Editing a minibinder against an XRE-family transcriptional regulator

The target is a transcriptional regulator from Microbacteriaceae with an XRE-family helix-turn-helix domain. The sequence used may be just one domain of the protein.

Target sequence: MNATNVQQMNQPVAVIRPGLLDRLKGNSGIRNDEAFARLIGVSRATLQRFKNGDEVSMRAAVGISLAFGLGIGEIVEVRQVEGDPSSRSDVGAAS

The site takes in the target's helical residues L24, N27, S28, A35, R38, L39, G63 and L66 through F68, along with loop residues G29 through N32 and G69. The binder has 70 residues.

Starting binder: PNPDGDVSPADERYLARLLGQTPRQLETLRQIVIAGEIDTEAFARHVAKRSEEGARLFRRFARYAKRLAQ

Computed backbone of the complex, before any changes:
Amino acid sequence: MNATNVQQMNQPVAVIRPGLLDRLKGNSGIRNDEAFARLIGVSRATLQRFKNGDEVSMRAAVGISLAFGLGIGEIVEVRQVEGDPSSRSDVGAAS
Amino acid sequence: PNPDGDVSPADERYLARLLGQTPRQLETLRQIVIAGEIDTEAFARHVAKRSEEGARLFRRFARYAKRLAQ
Repeated sequence: MNATNVQQMNQPVAVIRPGLLDRLKGNSGIRNDEAFARLIGVSRATLQRFKNGDEVSMRAAVGISLAFGLGIGEIVEVRQVEGDPSSRSDVGAAS
Repeated sequence: PNPDGDVSPADERYLARLLGQTPRQLETLRQIVIAGEIDTEAFARHVAKRSEEGARLFRRFARYAKRLAQ
């Protein structure tokens, strides 16, 4: 499991900064997680995954950026895969 | 000429552009407003950080949506 197969998965990923979604909900005045999730077009489960730092699609990140007047860097942070050249270690291990 | 008058389809498209929302998102926002699940004043203030015109148009949109629900 080297760069050949993992190259698509080895790209940096965007995640939402911890706590940002709760602050956006509060600042925008939206009172319910269900309403917030519906507005951004995701399920409650997906919203919880975003809150836990799971990968965010580019469409969702851009939509949030425009809808809330934030720079994308204020919404997401880049999580790099911890795979140094010598530690191109086997991402084949399940994470 | 009424500030609380109808919001035209062109006004809605313009508002959606100012908010960065798709038409579907704007329709969902309308329903959230009607249901009272959002503080529209807080949302307008948040919008105003990028667009005073967007905040004004959103207030018209929200007031119209609430009136239709009555």

At the outset, the binder's second helix sets T28 against target R38 and I32 against target A35. In the following loop, E37 and D39 form backbone hydrogen bonds with target R31 and G29, while I38 rests on target I30. From the third helix, F43 meets target S28 and H46 meets target F68.

Every structure and every change in binding here is a prediction, with nothing measured. Each variant is compared with the baseline, the best design so far, and edits always refer to the binder.

We begin with E37R, which is predicted to weaken binding. Arginine keeps glutamate's backbone bond to target R31 and its contact with A35, so the contacts leave the loss unexplained. A positive charge may be unwelcome near the target's arginines.

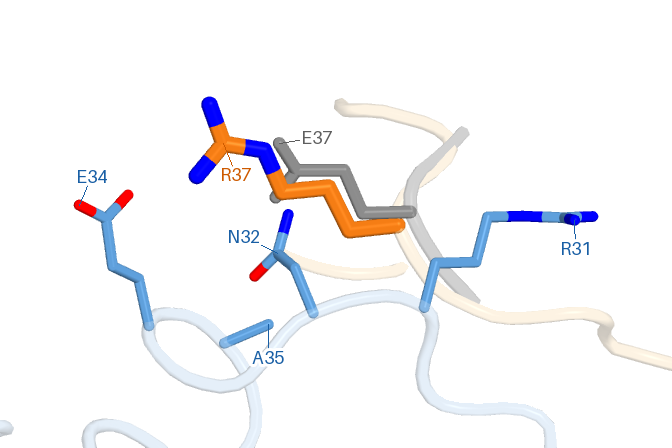
E37R beside target R31, N32 and A35, with the old side chain gray, the new one orange and the target blue. In every panel, a dashed line is a polar contact in that particular model; only those that persist from model to model count as bonds in the text.

F43L is expected to hurt badly. Phenylalanine lies against target S28 and bonds to it through the backbone, whereas with leucine the binder finds no reliable placement. Both are hydrophobic, so the ring's size or flatness probably matters.

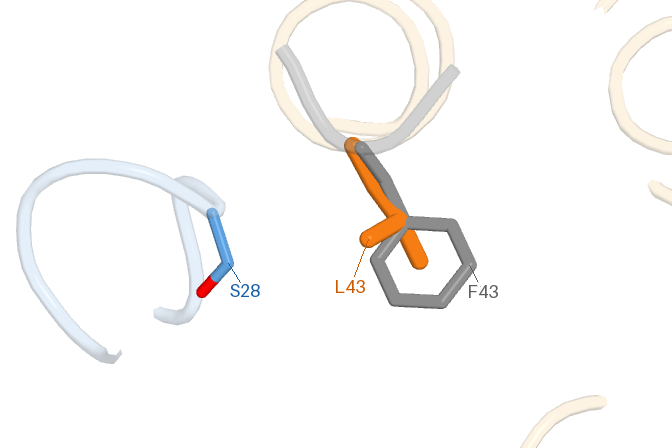
F43L beside target S28.

With Q25R+E37Y+R50A, the modelled interface deteriorates. In the second helix, R25 bonds to the backbone of target L39 and I40, which glutamine only grazed. Y37 retains the old contacts, and A50, in the third helix, loses a faint touch on target L66 and G69. The new bonds evidently do not offset the costs, whichever edit brings them.

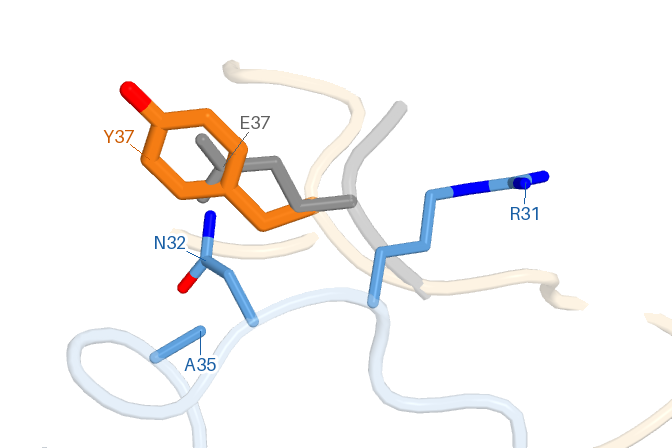
E37Y beside target R31, N32 and A35.

T28D+I32F+I38S is predicted to impair binding severely. The side chains that met target R38, A35 and I30 all change, and no dependable complex emerges. A charge, a bulky ring and a small polar group may each fit poorly, but we cannot separate them.

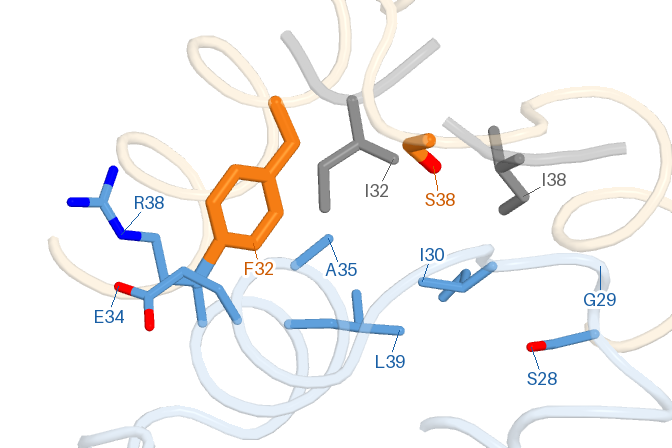
I32F and I38S near target I30, A35, R38 and L39.

T28I+I32M+A35K is expected to enhance affinity, and it becomes the baseline. I28 reaches target L39 as well as R38, and M32 adds target I30 to its contact with A35. K35, replacing an alanine with no lasting contact, puts a positive charge near target R38. Broader hydrophobic coverage plausibly outweighs any repulsion, though no single edit can claim the gain.

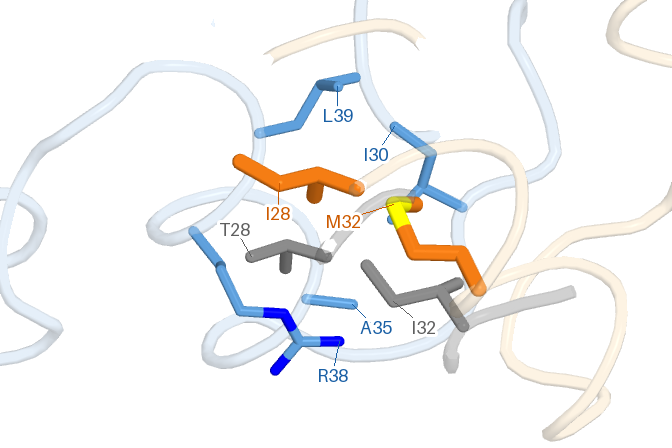
I32M and T28I against target I30, A35, R38 and L39.

For I28A, the prediction is much weaker binding. Alanine still touches target R38 but no longer reaches L39, and a new bond from binder G36 to target R31 does not compensate. This single edit suggests that position 28 needs enough hydrophobic bulk to reach the leucine.

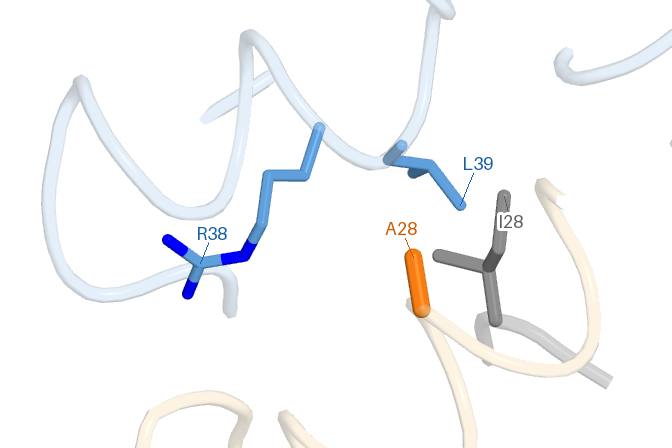
I28A beside target R38 and L39.

With G5P+F43Y, the modelled interface improves, and both edits carry forward. Loop position 5 makes no lasting target contact before or after, and tyrosine meets target S28 just as phenylalanine did. The contacts offer no explanation. Proline may stiffen the loop, or the added hydroxyl may suit its surroundings.

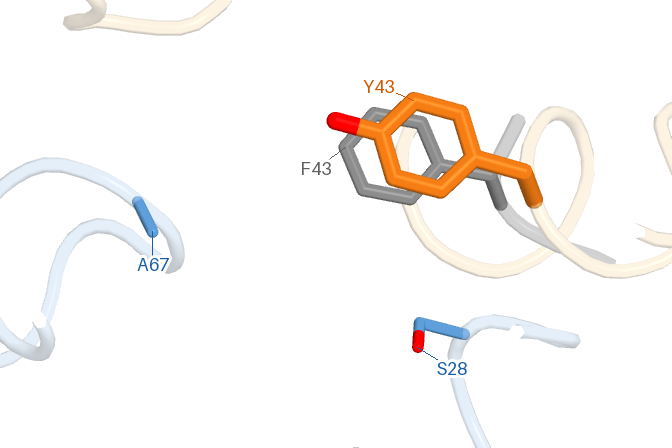
F43Y with target S28 and A67.

L19Q+A42G+Y43A is expected to reduce affinity sharply, and the binder's position becomes uncertain. L19, in the first helix, only brushed target L66, and A42, in the third, only brushed target N27 through G29. Losing the ring that rests on target S28 is a likely cause, given F43L, although glycine could also loosen the helix.

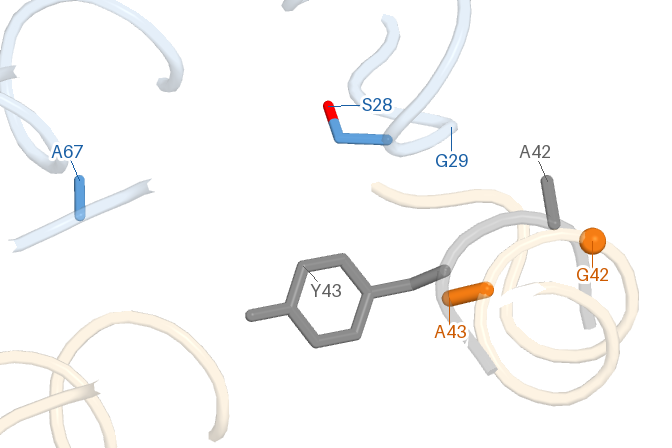
Y43A and A42G near target S28, G29 and A67.

I38N+A42K is predicted to weaken binding greatly. N38 still lies on target I30, while K42 bonds to the backbone of target G26 and rests on G29. A polar amide is probably a poor partner for that isoleucine, but the lysine may share the blame.

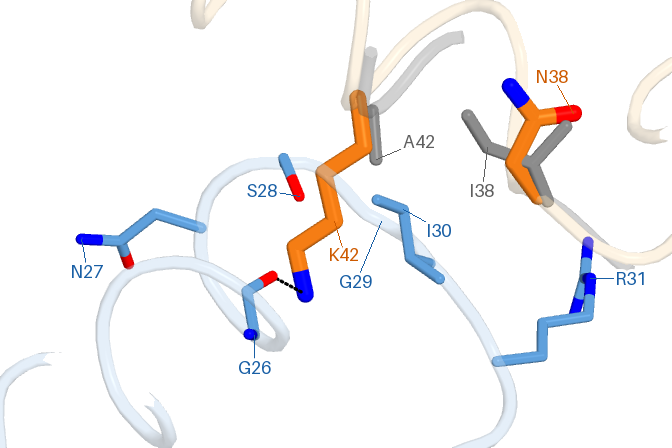
I38N and A42K along target G26 through R31.

Under Q25E+Y43P, the modelled interface deteriorates drastically, leaving no trustworthy arrangement. In this baseline Q25 bonds to the backbone of target L39, and glutamate lacks its amide donor. Proline removes both the ring and the backbone NH at the position that bonds to target S28. Either change could be damaging.

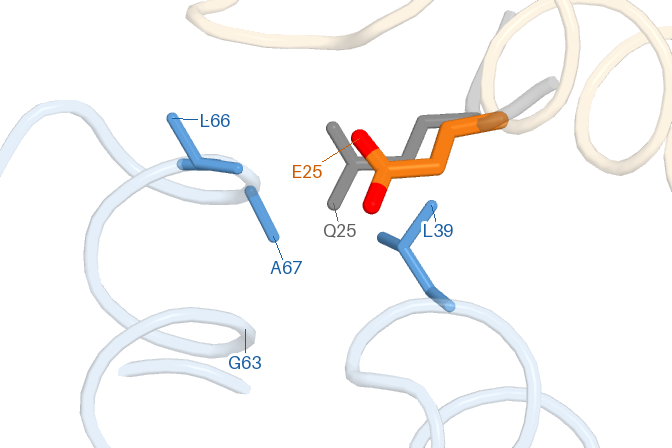
Q25E near target L39, G63, L66 and A67, with the variant overlaid on the earlier design's pose.

I38E+D39Y is expected to hurt a great deal. Before, I38 covered target I30 and D39 paired with the G29 backbone; afterwards, the model cannot settle on a placement. A charge facing a hydrophobic side chain is a plausible problem, as is a large ring in the loop.

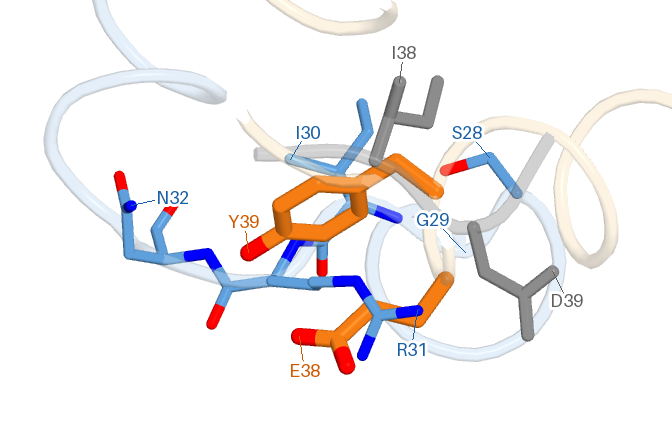
D39Y and I38E near target S28 through N32, with the variant overlaid on the earlier design's pose.

I38M+A42V is predicted to impair binding. M38 stays on target I30, V42 presses on target S28 and G29, and binder M32 gains target L39, but binder D39 stops resting against G29. The loop may be nudged out of place, even though both edits are hydrophobic.

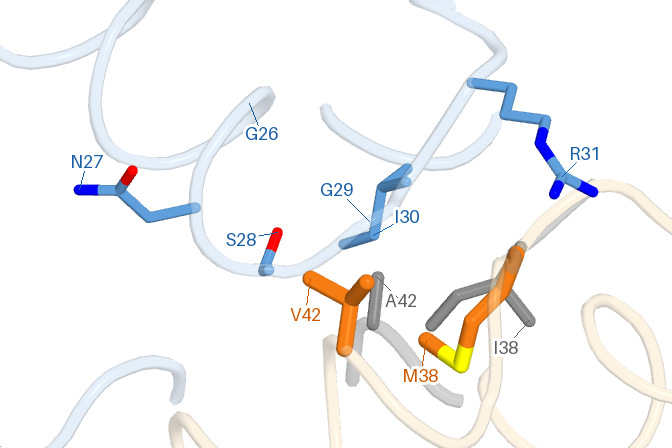
I38M and A42V along target G26 through R31.

The expected affinity falls steeply with M32R+E37G, and no convincing complex remains. Arginine puts a charge where methionine covered target I30 and A35. Glycine removes the salt bridge that E37 makes with target R38 in this baseline, and may slacken the loop that pairs with target R31.

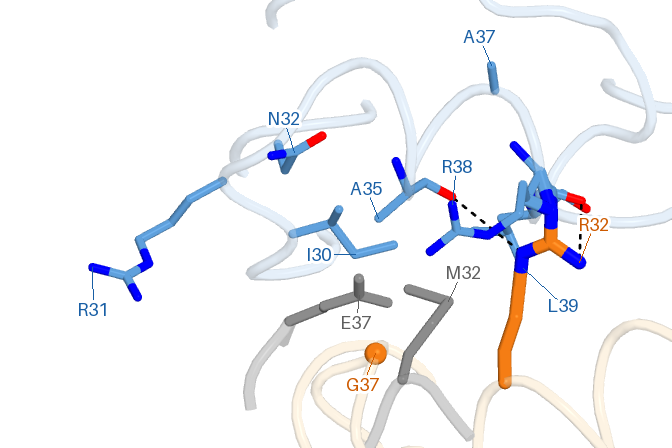
M32R and E37G near target I30, R31, A35 and R38.

Q25S+E37D is predicted to weaken binding substantially. Serine loses glutamine's bond to target L39 and merely skims it. Aspartate keeps the backbone bond to target R31 and gains a hydrogen bond to N32, but gives up A35 and the salt bridge to R38. Both side chains are shorter, suggesting that reach matters alongside polarity and charge.

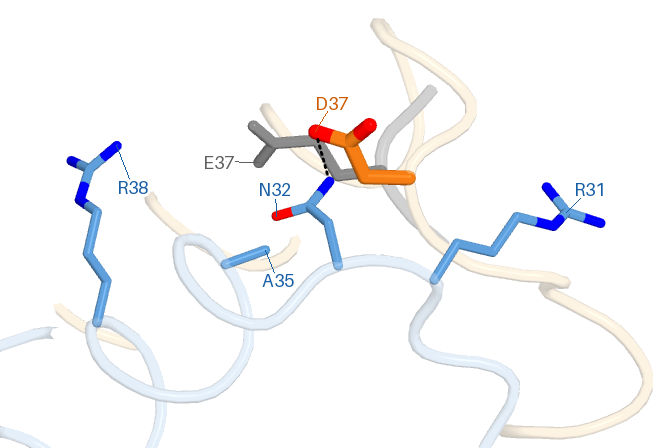
E37D with target R31, N32, A35 and R38.

With Q21Y+M32Q, the modelled interface deteriorates markedly. In the loop before the second helix, Y21 lies on target L39 and A67 but loses glutamine's bond to the A67 backbone. Q32 bonds to the backbone of target A35 but leaves I30. Trading a polar contact for packing, and packing for a polar contact, seems a poor exchange overall.

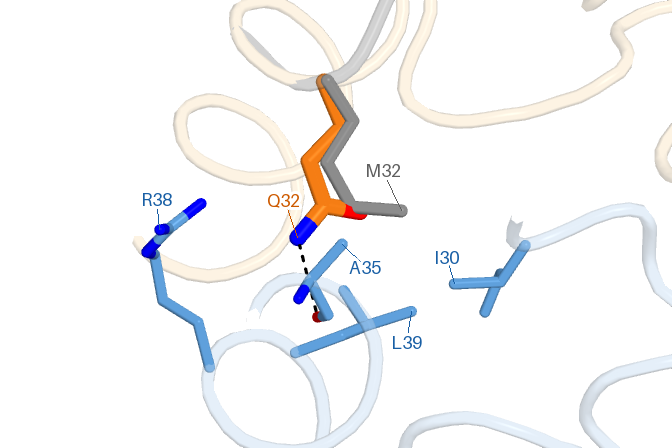
M32Q with target I30, A35, R38 and L39.

H46F is predicted to strengthen binding, and it joins the baseline. Histidine, by this stage, rests only on target S28, while phenylalanine contacts L24, N27, S28 and F68. The larger, nonpolar ring probably fills the space beside the target's leucine and phenylalanine better, and here the gain belongs to one edit.

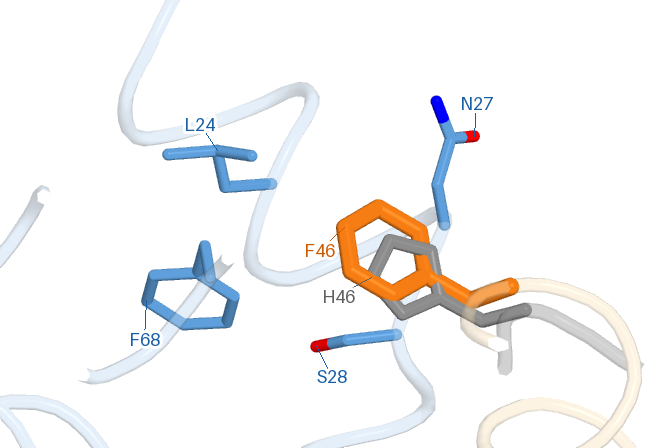
H46F against target L24, N27, S28 and F68.

D39E leaves predicted binding essentially unchanged and is not kept. The backbone bond to target G29 persists, while the side chain moves from G29 to R31 and forms a salt bridge there. An exposed ion pair may gain little over contact with water.

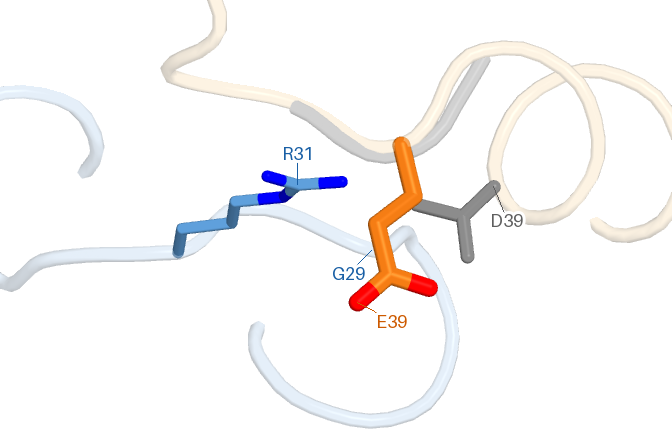
D39E beside target G29 and R31.

E37K+R50K is expected to reduce affinity. K37 keeps target R31 and A35 and adds N32, but loses the salt bridge to R38. R50 bonded to the backbone of target F68 and rested on G69, whereas K50 only bonds to G69. Binder M32 gains target L39 to no net benefit. The result echoes E37R, though position 50 may contribute.

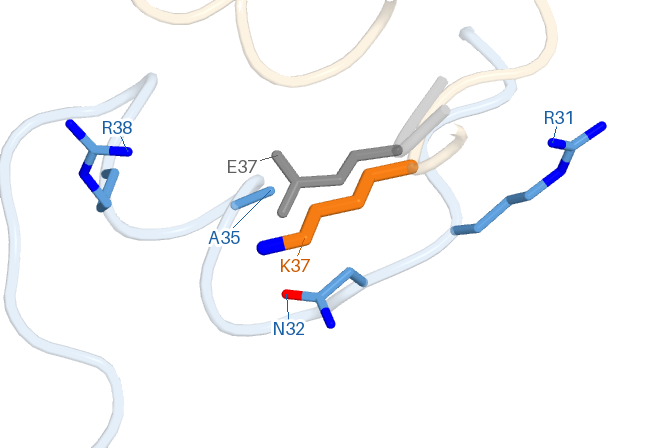
E37K with target R31, N32, A35 and R38.

The best design overall is G5P+T28I+I32M+A35K+F43Y+H46F. It is predicted to bind far better than the start, with a confidently modelled interface.

Final binder: PNPDPDVSPADERYLARLLGQTPRQLEILRQMVIKGEIDTEAYARFVAKRSEEGARLFRRFARYAKRLAQ

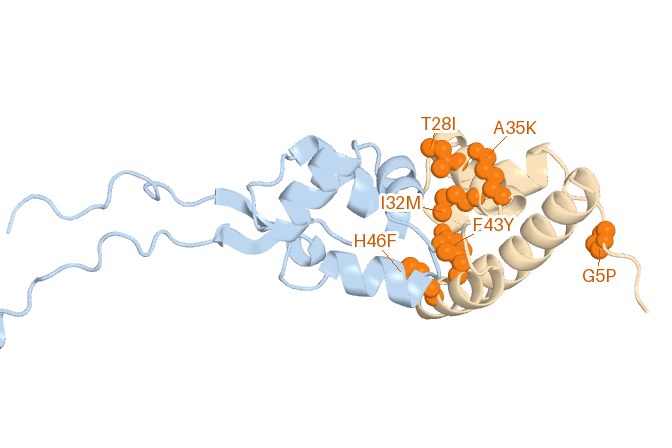
The final complex, with the target pale blue, the binder pale orange and the side chains that differ from the start as orange spheres.

What does this target want? The predictions favor hydrophobic side chains over its I30, A35 and L39, supplied by binder I28, M32 and I38. They favor aromatic rings in the third helix, with Y43 on target S28 and F46 reaching target L24 and F68.

Between those helices, they favor a binder loop paired with the backbone of target G29 and R31. Glutamate suits position 37, within reach of target R38, and either acid serves at 39. Binder Q21, Q25 and R50 bond to the backbone of target A67, L39 and F68 respectively, although their individual value is untested, as is that of P5 and K35.

The predictions argue against shrinking position 28, removing the ring at 43 or placing a positive charge at 37. Less directly, since those edits came with others, they argue against polar or charged side chains at 32 and 38. Keeping the hydrophobic fit and backbone pairing is expected to matter more than adding another hydrogen bond or salt bridge.